# Fitting a nanobody to a bacterial rhodanese domain-containing protein

The starting design is a nanobody that sets its CDR2 and CDR3 loops against a bacterial rhodanese domain-containing protein.

Target: MTGDISREELKAKMGRGDEFVLVDALSSEHYGSSHLPGATNLPYEFVDEAESLLPDKDAEIVVYCMNVDCEASTEEARELEGMGYRNVRHYAEGKQDWMRAGLPVEGKRASERSRL

Starting design: EVQLVESGGGLVQPGGSLRLSCAASGFTFGDYAMSWVRQAPGKGLEWIGRIGRLSTPNYNPSLKSLVTISRDNSKNTLYLQMNSLRAEDTATYYCARDAPITEFSIEALLRSLDYWGQGTTVTVSS

Folding the sequences together gives this model.
């Protein structure tokens, strides 16, 4: 699907130190428990707050939620594009895919649950 | 100056319904998310919910079946519809304006409220 980003591409962007904004579309509670390194939280139901969190509409933005069945990140990506964000990408397989691959996470339980 | 004035409170019987209004002035109403908060006698503040600039409501999960939040930007008015009221819903109900939000826990949402109305009292009693 055009506009999607794979786990490996996202991991490579993080490893290179590319400039982009990683957005976790899950609830504040899920984000606080664990999230991908460097992610900011914008729960889908608060997408109207996007401009306060994401002031640069030309920035590359990667949105994710839990897994392929999670509609929040798909809907949030669509809403962001409708608001004028020009470079929105979707990590559709989400946090579950990242964690199954053994990749590190941040959050209250990251050091206790991460296998890195 | 920012002003928020709640109305529509009063005495209602258990099982009844009530619609509260909040008239806003002194700011561009459509540019802000707005919240409802309540405080029962002797209790702390309880965030009820908000409605965003795009008219998308969010609710405290414990209250979502009891309330509906709406807004009419042409009238600078925020509404709270409450149904199936019970004695524990007796409280002072406040309208509040949300400052820009960067953290989305209920505690953070309460801290983001920068201007408050005077409150309107709802009493649910036989």
């Amino acid at each position: 699907m055009t506009g999607d980003i794979s786990r490996e591409e996202l991991k490579a962007k993080m490893g290179r130190g590319d400039e982009f904004v990683l957005v976790d579309a899950l609830s504040s509670e899920h984000y606080g428990s664990s999230h991908l390194p460097g992610a900011t939280n914008l729960p889908y139901e608060f997408v109207d707050e996007a401009e306060s969190l994401l002031p640069d509409k030309d920035a590359e933005i990667v949105v994710y939620c839990m897994n392929v069945d999670c509609e929040a990140s798909t809907e949030e990506a669509r809403e962001l594009e409708g608001m004028g964000y020009r470079n929105v990408r979707h990590y559709a397989e989400g946090k579950q895919d990242w964690m199954r691959a053994g990749l590190p996470v941040e959050g209250k339980r990251a050091s206790e649950r991460s296998r890195l | 100056e920012v002003q928020l004035v709640e109305s529509g409170g009063g005495l209602v019987q258990p099982g009844g319904s009530l619609r509260l209004s909040c008239a806003a002035s002194g700011f561009t109403f459509g540019d802000y998310a707005m919240s409802w908060v309540r405080q029962a006698p002797g209790k702390g503040l309880e965030w009820i919910g908000r409605i965003g600039r795009l008219s998308t409501p969010n609710y405290n999960p414990s209250l979502k079946s009891l309330v509906t939040i709406s807004r009419d930007n042409s009238k600078n008015t925020l509404y709270l519809q409450m149904n199936s009221l019970r004695a524990e819903d007796t409280a002072t109900y406040y309208c509040a304006r949300d400052a820009p939000i960067t953290e989305f826990s209920i505690e953070a949402l309460l801290r983001s409220l920068d201007y408050w109305g005077q409150g309107t009292t709802v009493t649910v009693s036989s």

Numbering is sequential along each chain, without an antibody scheme. CDR2 faces the target's acidic Glu45, Asp48 and Glu49, CDR3 reaches toward its Asn41 and Leu53, and both loops touch its Phe46. All structures and outcomes here are predicted by a model, and none comes from an experiment.

Each candidate mutates the template, the best design so far. Mutated residues belong to the binder, and the residues they contact belong to the target.

## I101L and S105R

Ile101 rests against Glu49 and hydrogen-bonds to it through the backbone, while Ser105's backbone bonds to Ser28. How do leucine and arginine fare in their places?

Result: The candidate ranks worse and has no reliable pose. Neither mutation can be blamed individually.

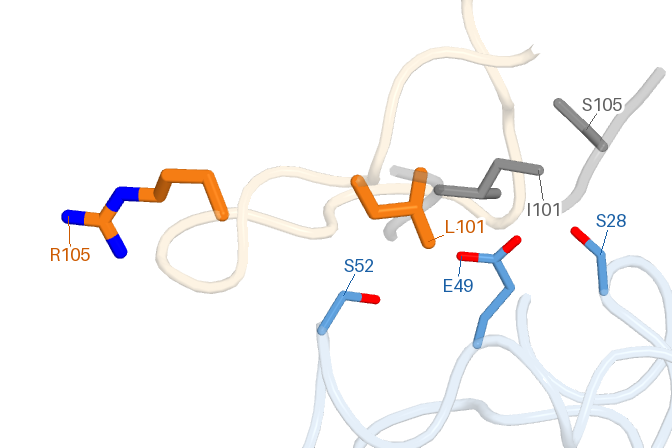
I101L and S105R overlaid on the template's pose near target Ser28, Glu49 and Ser52, with old side chains gray, new ones orange and target residues blue. Throughout, dashed lines are the polar contacts of just the one model drawn; the text goes by what most predictions agree on, which may be fewer bonds.

## R53F

Arg53 hydrogen-bonds with Asp48 and forms a salt bridge to Glu49. What does phenylalanine do here?

Result: It is predicted to bind worse, with an uncertain placement. A nonpolar ring probably suits this acidic patch poorly.

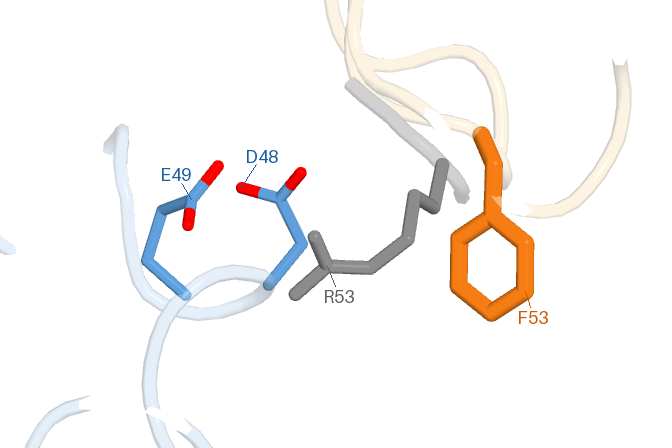
R53F overlaid on the template's pose, by target Asp48 and Glu49.

## P100Y and F104Y

Pro100 grazes Glu49 and Ser52, while Phe104 nestles against Asn41, Leu42, Pro43, Phe46, Glu49 and Leu53. What if both become tyrosine?

Result: The pair is predicted to be damaging, and no dependable pose shows which mutation is responsible.

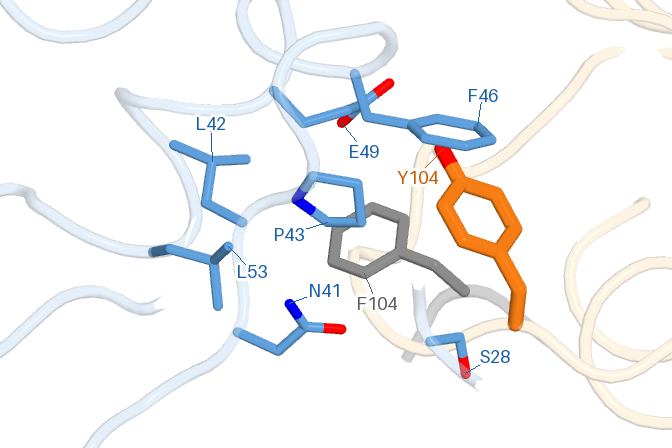
F104Y overlaid on the template's pose, by target Pro43 and Phe46.

## F104S

Phe104 spans a strand, a loop and a helix of the target. How does a small, polar serine compare?

Result: This is a poorer predicted binder that cannot be placed confidently. Losing the ring's broad packing is the likely cause.

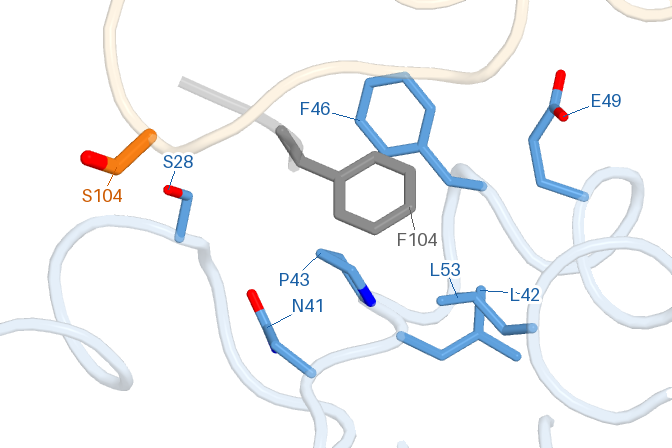
F104S overlaid on the template's pose, by target Pro43 and Phe46.

## R53Y

Tyrosine is neutral but can form hydrogen bonds. What happens when it replaces Arg53 against Asp48 and Glu49?

Result: It ranks worse, with no clear pose. As with phenylalanine, a rigid ring seems a poor substitute for a flexible, positive side chain.

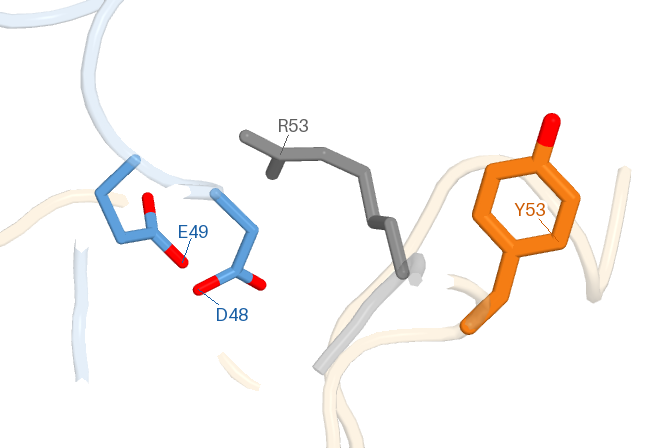
R53Y overlaid on the template's pose, by target Asp48 and Glu49.

## G52K

Gly52 only brushes Asp48. What does a lysine do beside this acid?

Result: It is predicted to destabilize the complex, and its pose is unresolved. The loop may need glycine's small size or backbone freedom.

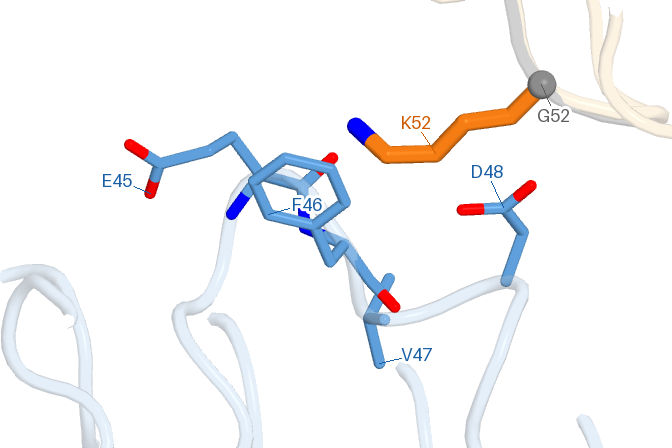
G52K overlaid on the template's pose, by target Phe46 and Asp48.

## N58A

Asn58 lies against Glu45 and Phe46 and hydrogen-bonds to the Glu45 backbone. What follows from trimming it to alanine?

Result: The candidate ranks far better and becomes the template. Ala58 keeps both packing contacts without the hydrogen bond, and binder Thr56 now meets Glu45. A smaller side chain may let CDR2 settle more comfortably.

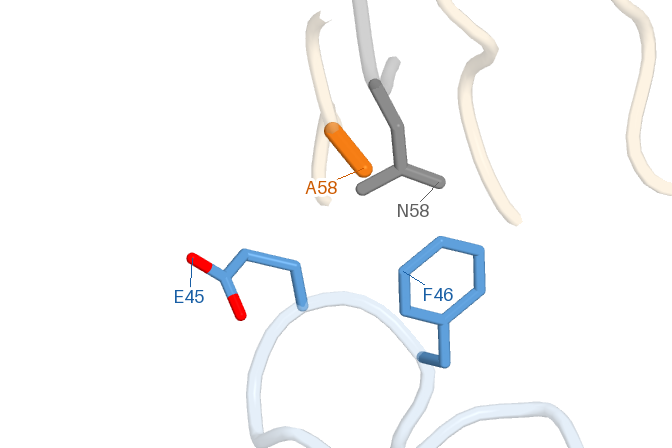
N58A beside target Glu45 and Phe46.

## T102Y

Thr102 leans on Leu53 in a target helix. Does a larger tyrosine change anything?

Result: It is predicted to be tolerated, ranking about level, and the template keeps threonine. Tyr102 touches Ser52 and Leu53, and binder Ile101 gains contact with Phe46, without evident benefit.

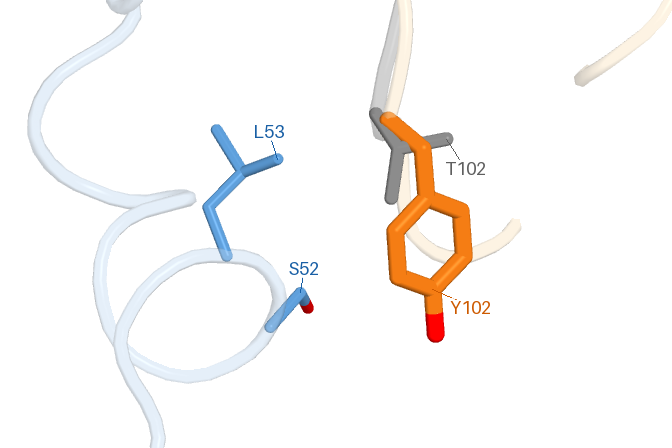
T102Y beside target Ser52 and Leu53.

## R50L and R53L

Arg50 lies on Phe46 and forms salt bridges with Asp48 and Glu49. Arg53 now packs and hydrogen-bonds with Asp48. What if both become leucine?

Result: This candidate is predicted to bind far worse and has no trustworthy pose. Removing two positive charges opposite an acidic surface probably explains it, though their shares are unknown.

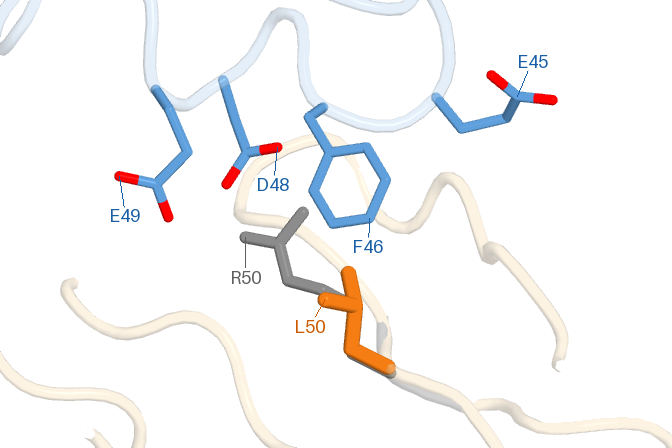
R50L overlaid on the template's pose, by target Phe46, Asp48 and Glu49.

## S105T and L109I

Ser105's backbone bonds to Ser28, and Leu109 touches Phe46. How do the beta-branched threonine and isoleucine compare?

Result: Together they are predicted to be advantageous, and both enter the template. Thr105 only skims Ser28, while Ile109 stays on Phe46. Binder Ile101 gains Phe46 as a partner, and binder Phe104 loses Leu53. Packing around Phe46 may improve, but neither mutation earns the credit alone.

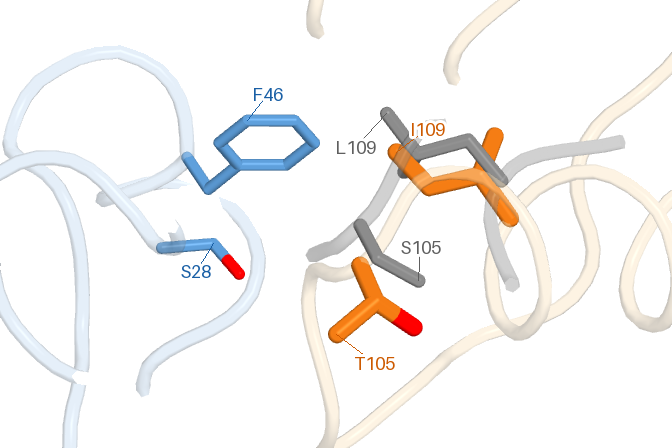
S105T and L109I beside target Ser28 and Phe46.

## A99L and F104P

Ala99 scarcely reaches Glu49, while Phe104 covers Asn41, Leu42, Pro43, Phe46 and Glu49. What do leucine and proline bring?

Result: The pair ranks worse. Leu99 remains marginal, and Pro104 loses Leu42 and Glu49. Binder Thr102 leaves Ser52 and Leu53, although binder Ile101 gains a backbone hydrogen bond to Ser52. Reduced CDR3 packing is a plausible cause.

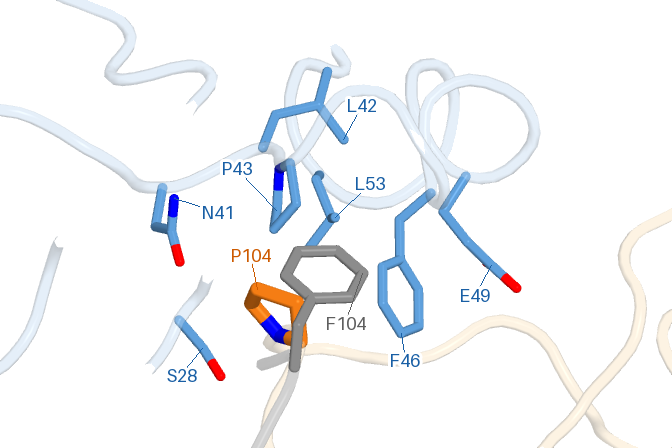
F104P beside target Asn41, Pro43 and Phe46.

## A58F

Ala58 sits against Glu45 and Phe46. How does an aromatic ring fare there?

Result: Predicted binding is worse. Phe58 touches the same residues, so its bulk presumably crowds the site without finding new partners.

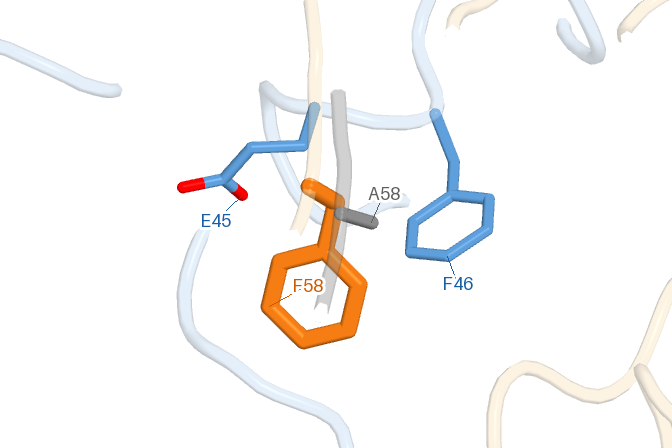
A58F beside target Glu45 and Phe46.

## T56I

Thr56 contacts Glu45 in the target's loop. What happens with isoleucine, similarly branched but nonpolar?

Result: It gives a better predicted binder, which becomes the template. Ile56 reaches Tyr44 as well as Glu45, and this added hydrophobic contact probably helps. Binder Arg53 also trades its own backbone's bond to Asp48 for a salt bridge with Glu51.

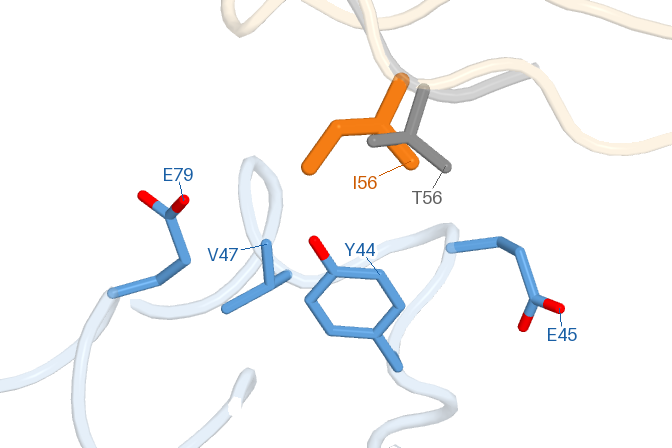
T56I beside target Tyr44 and Glu45.

## R53K and A58N

Arg53 engages Asp48 and Glu51, and Ala58 meets Glu45 and Phe46. What if they become lysine and asparagine?

Result: The combination is predicted to destabilize the complex. Lys53 hydrogen-bonds with Asp48 but lacks the Glu51 bridge, and Asn58 keeps alanine's partners. Given the earlier N58A result, asparagine is the likelier cause.

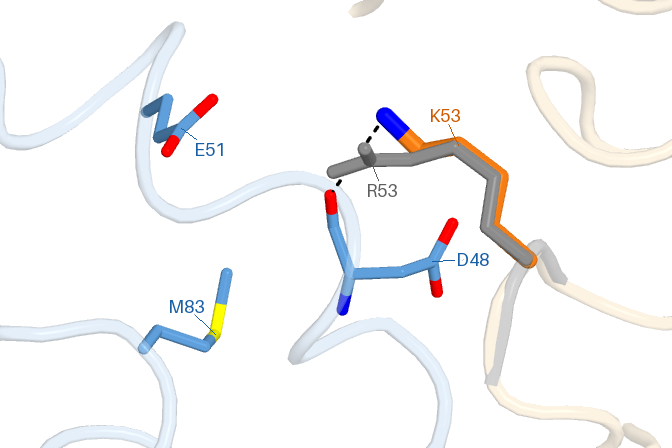
R53K beside target Asp48 and Glu51.

## F104H

Phe104 packs along the target from Asn41 to Glu49. How does histidine's smaller, more polar ring compare?

Result: It ranks worse. His104 adds a backbone hydrogen bond to Ser28 but packs only against Pro43 and Phe46, and binder Arg53 loses its Glu51 bridge. This patch appears to prefer a broad nonpolar ring.

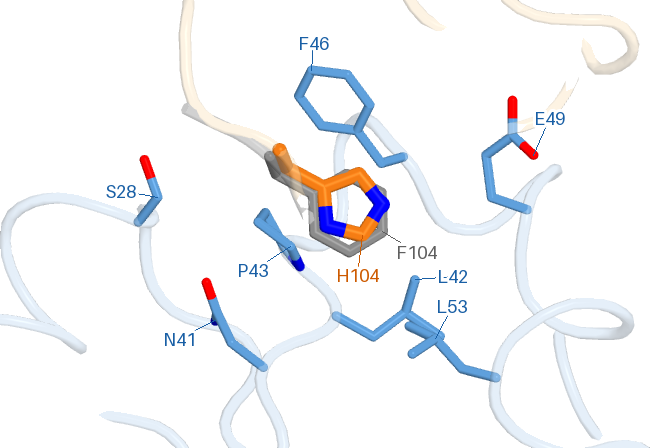
F104H beside target Ser28, Pro43 and Phe46.

## R50P and I101L

Arg50 bonds to the Glu45 backbone, lies on Phe46 and pairs with Asp48 and Glu49. Ile101 contacts Phe46 and Glu49. What do proline and leucine do in their places?

Result: They are predicted to be severely damaging. Pro50 retains only Phe46, whereas Leu101 preserves isoleucine's contacts. That points to arginine's lost polar interactions, although neither mutation is tested alone.

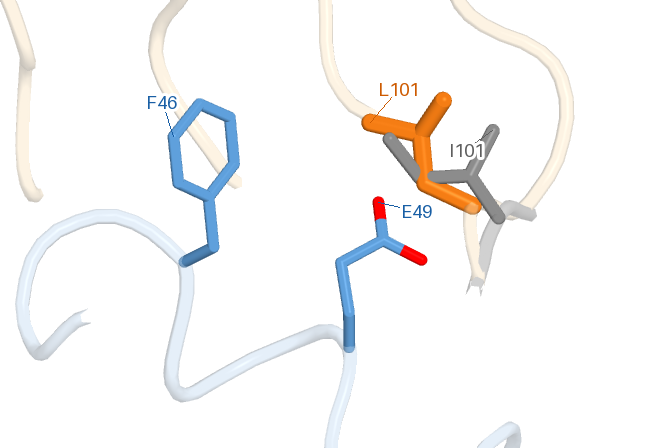
I101L beside target Phe46 and Glu49.

## R53K

Arg53 rests on Asp48, bonds to its backbone and pairs with Glu51. What does lysine do on its own?

Result: The ranking is essentially unchanged, and the template keeps arginine. Lys53 merely packs against Asp48, so positive charge may matter more here than particular bonds. This also implicates A58N in the earlier pair.

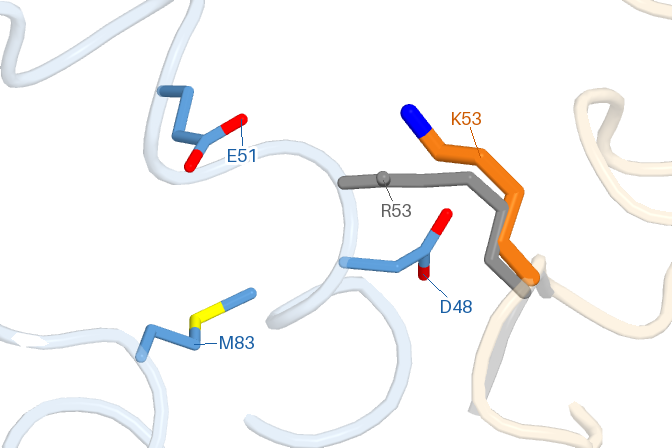
R53K beside target Asp48, Glu51 and Met83.

## The resulting design

The best design carries T56I, N58A, S105T and L109I. It ranks far better than the start, and its interface is predicted with confidence.

Final design: EVQLVESGGGLVQPGGSLRLSCAASGFTFGDYAMSWVRQAPGKGLEWIGRIGRLSIPAYNPSLKSLVTISRDNSKNTLYLQMNSLRAEDTATYYCARDAPITEFTIEAILRSLDYWGQGTTVTVSS

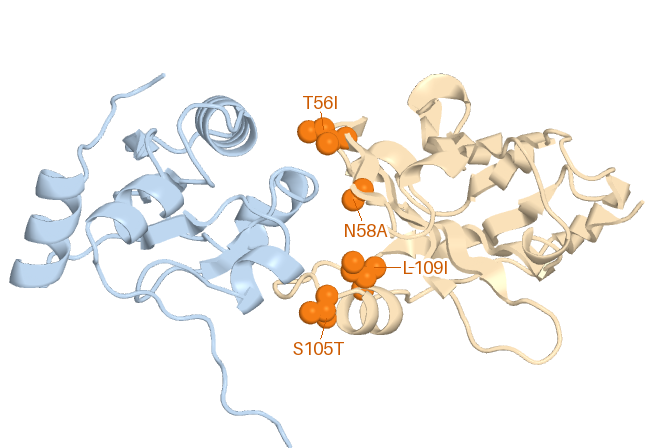
The whole final complex, with the target pale blue, the binder pale orange and side chains that differ from the start as orange spheres.

## What this target wants

The predictions favor positive charge opposite the target's Asp48, Glu49 and Glu51: arginine or lysine at binder position 53, and probably arginine at 50, which is varied only in pairs. Around target Phe46 they favor nonpolar packing from binder Phe104, Ile101 and Ile109, the last introduced together with Thr105. Along target Tyr44 and Glu45, they prefer isoleucine at binder position 56 and a small alanine at 58, while position 102 accepts threonine or tyrosine.

In the binder, the predictions argue against aromatic rings at 53, lysine at 52, larger side chains at 58, smaller or more polar replacements for Phe104, and stripping CDR2 of its positive charge.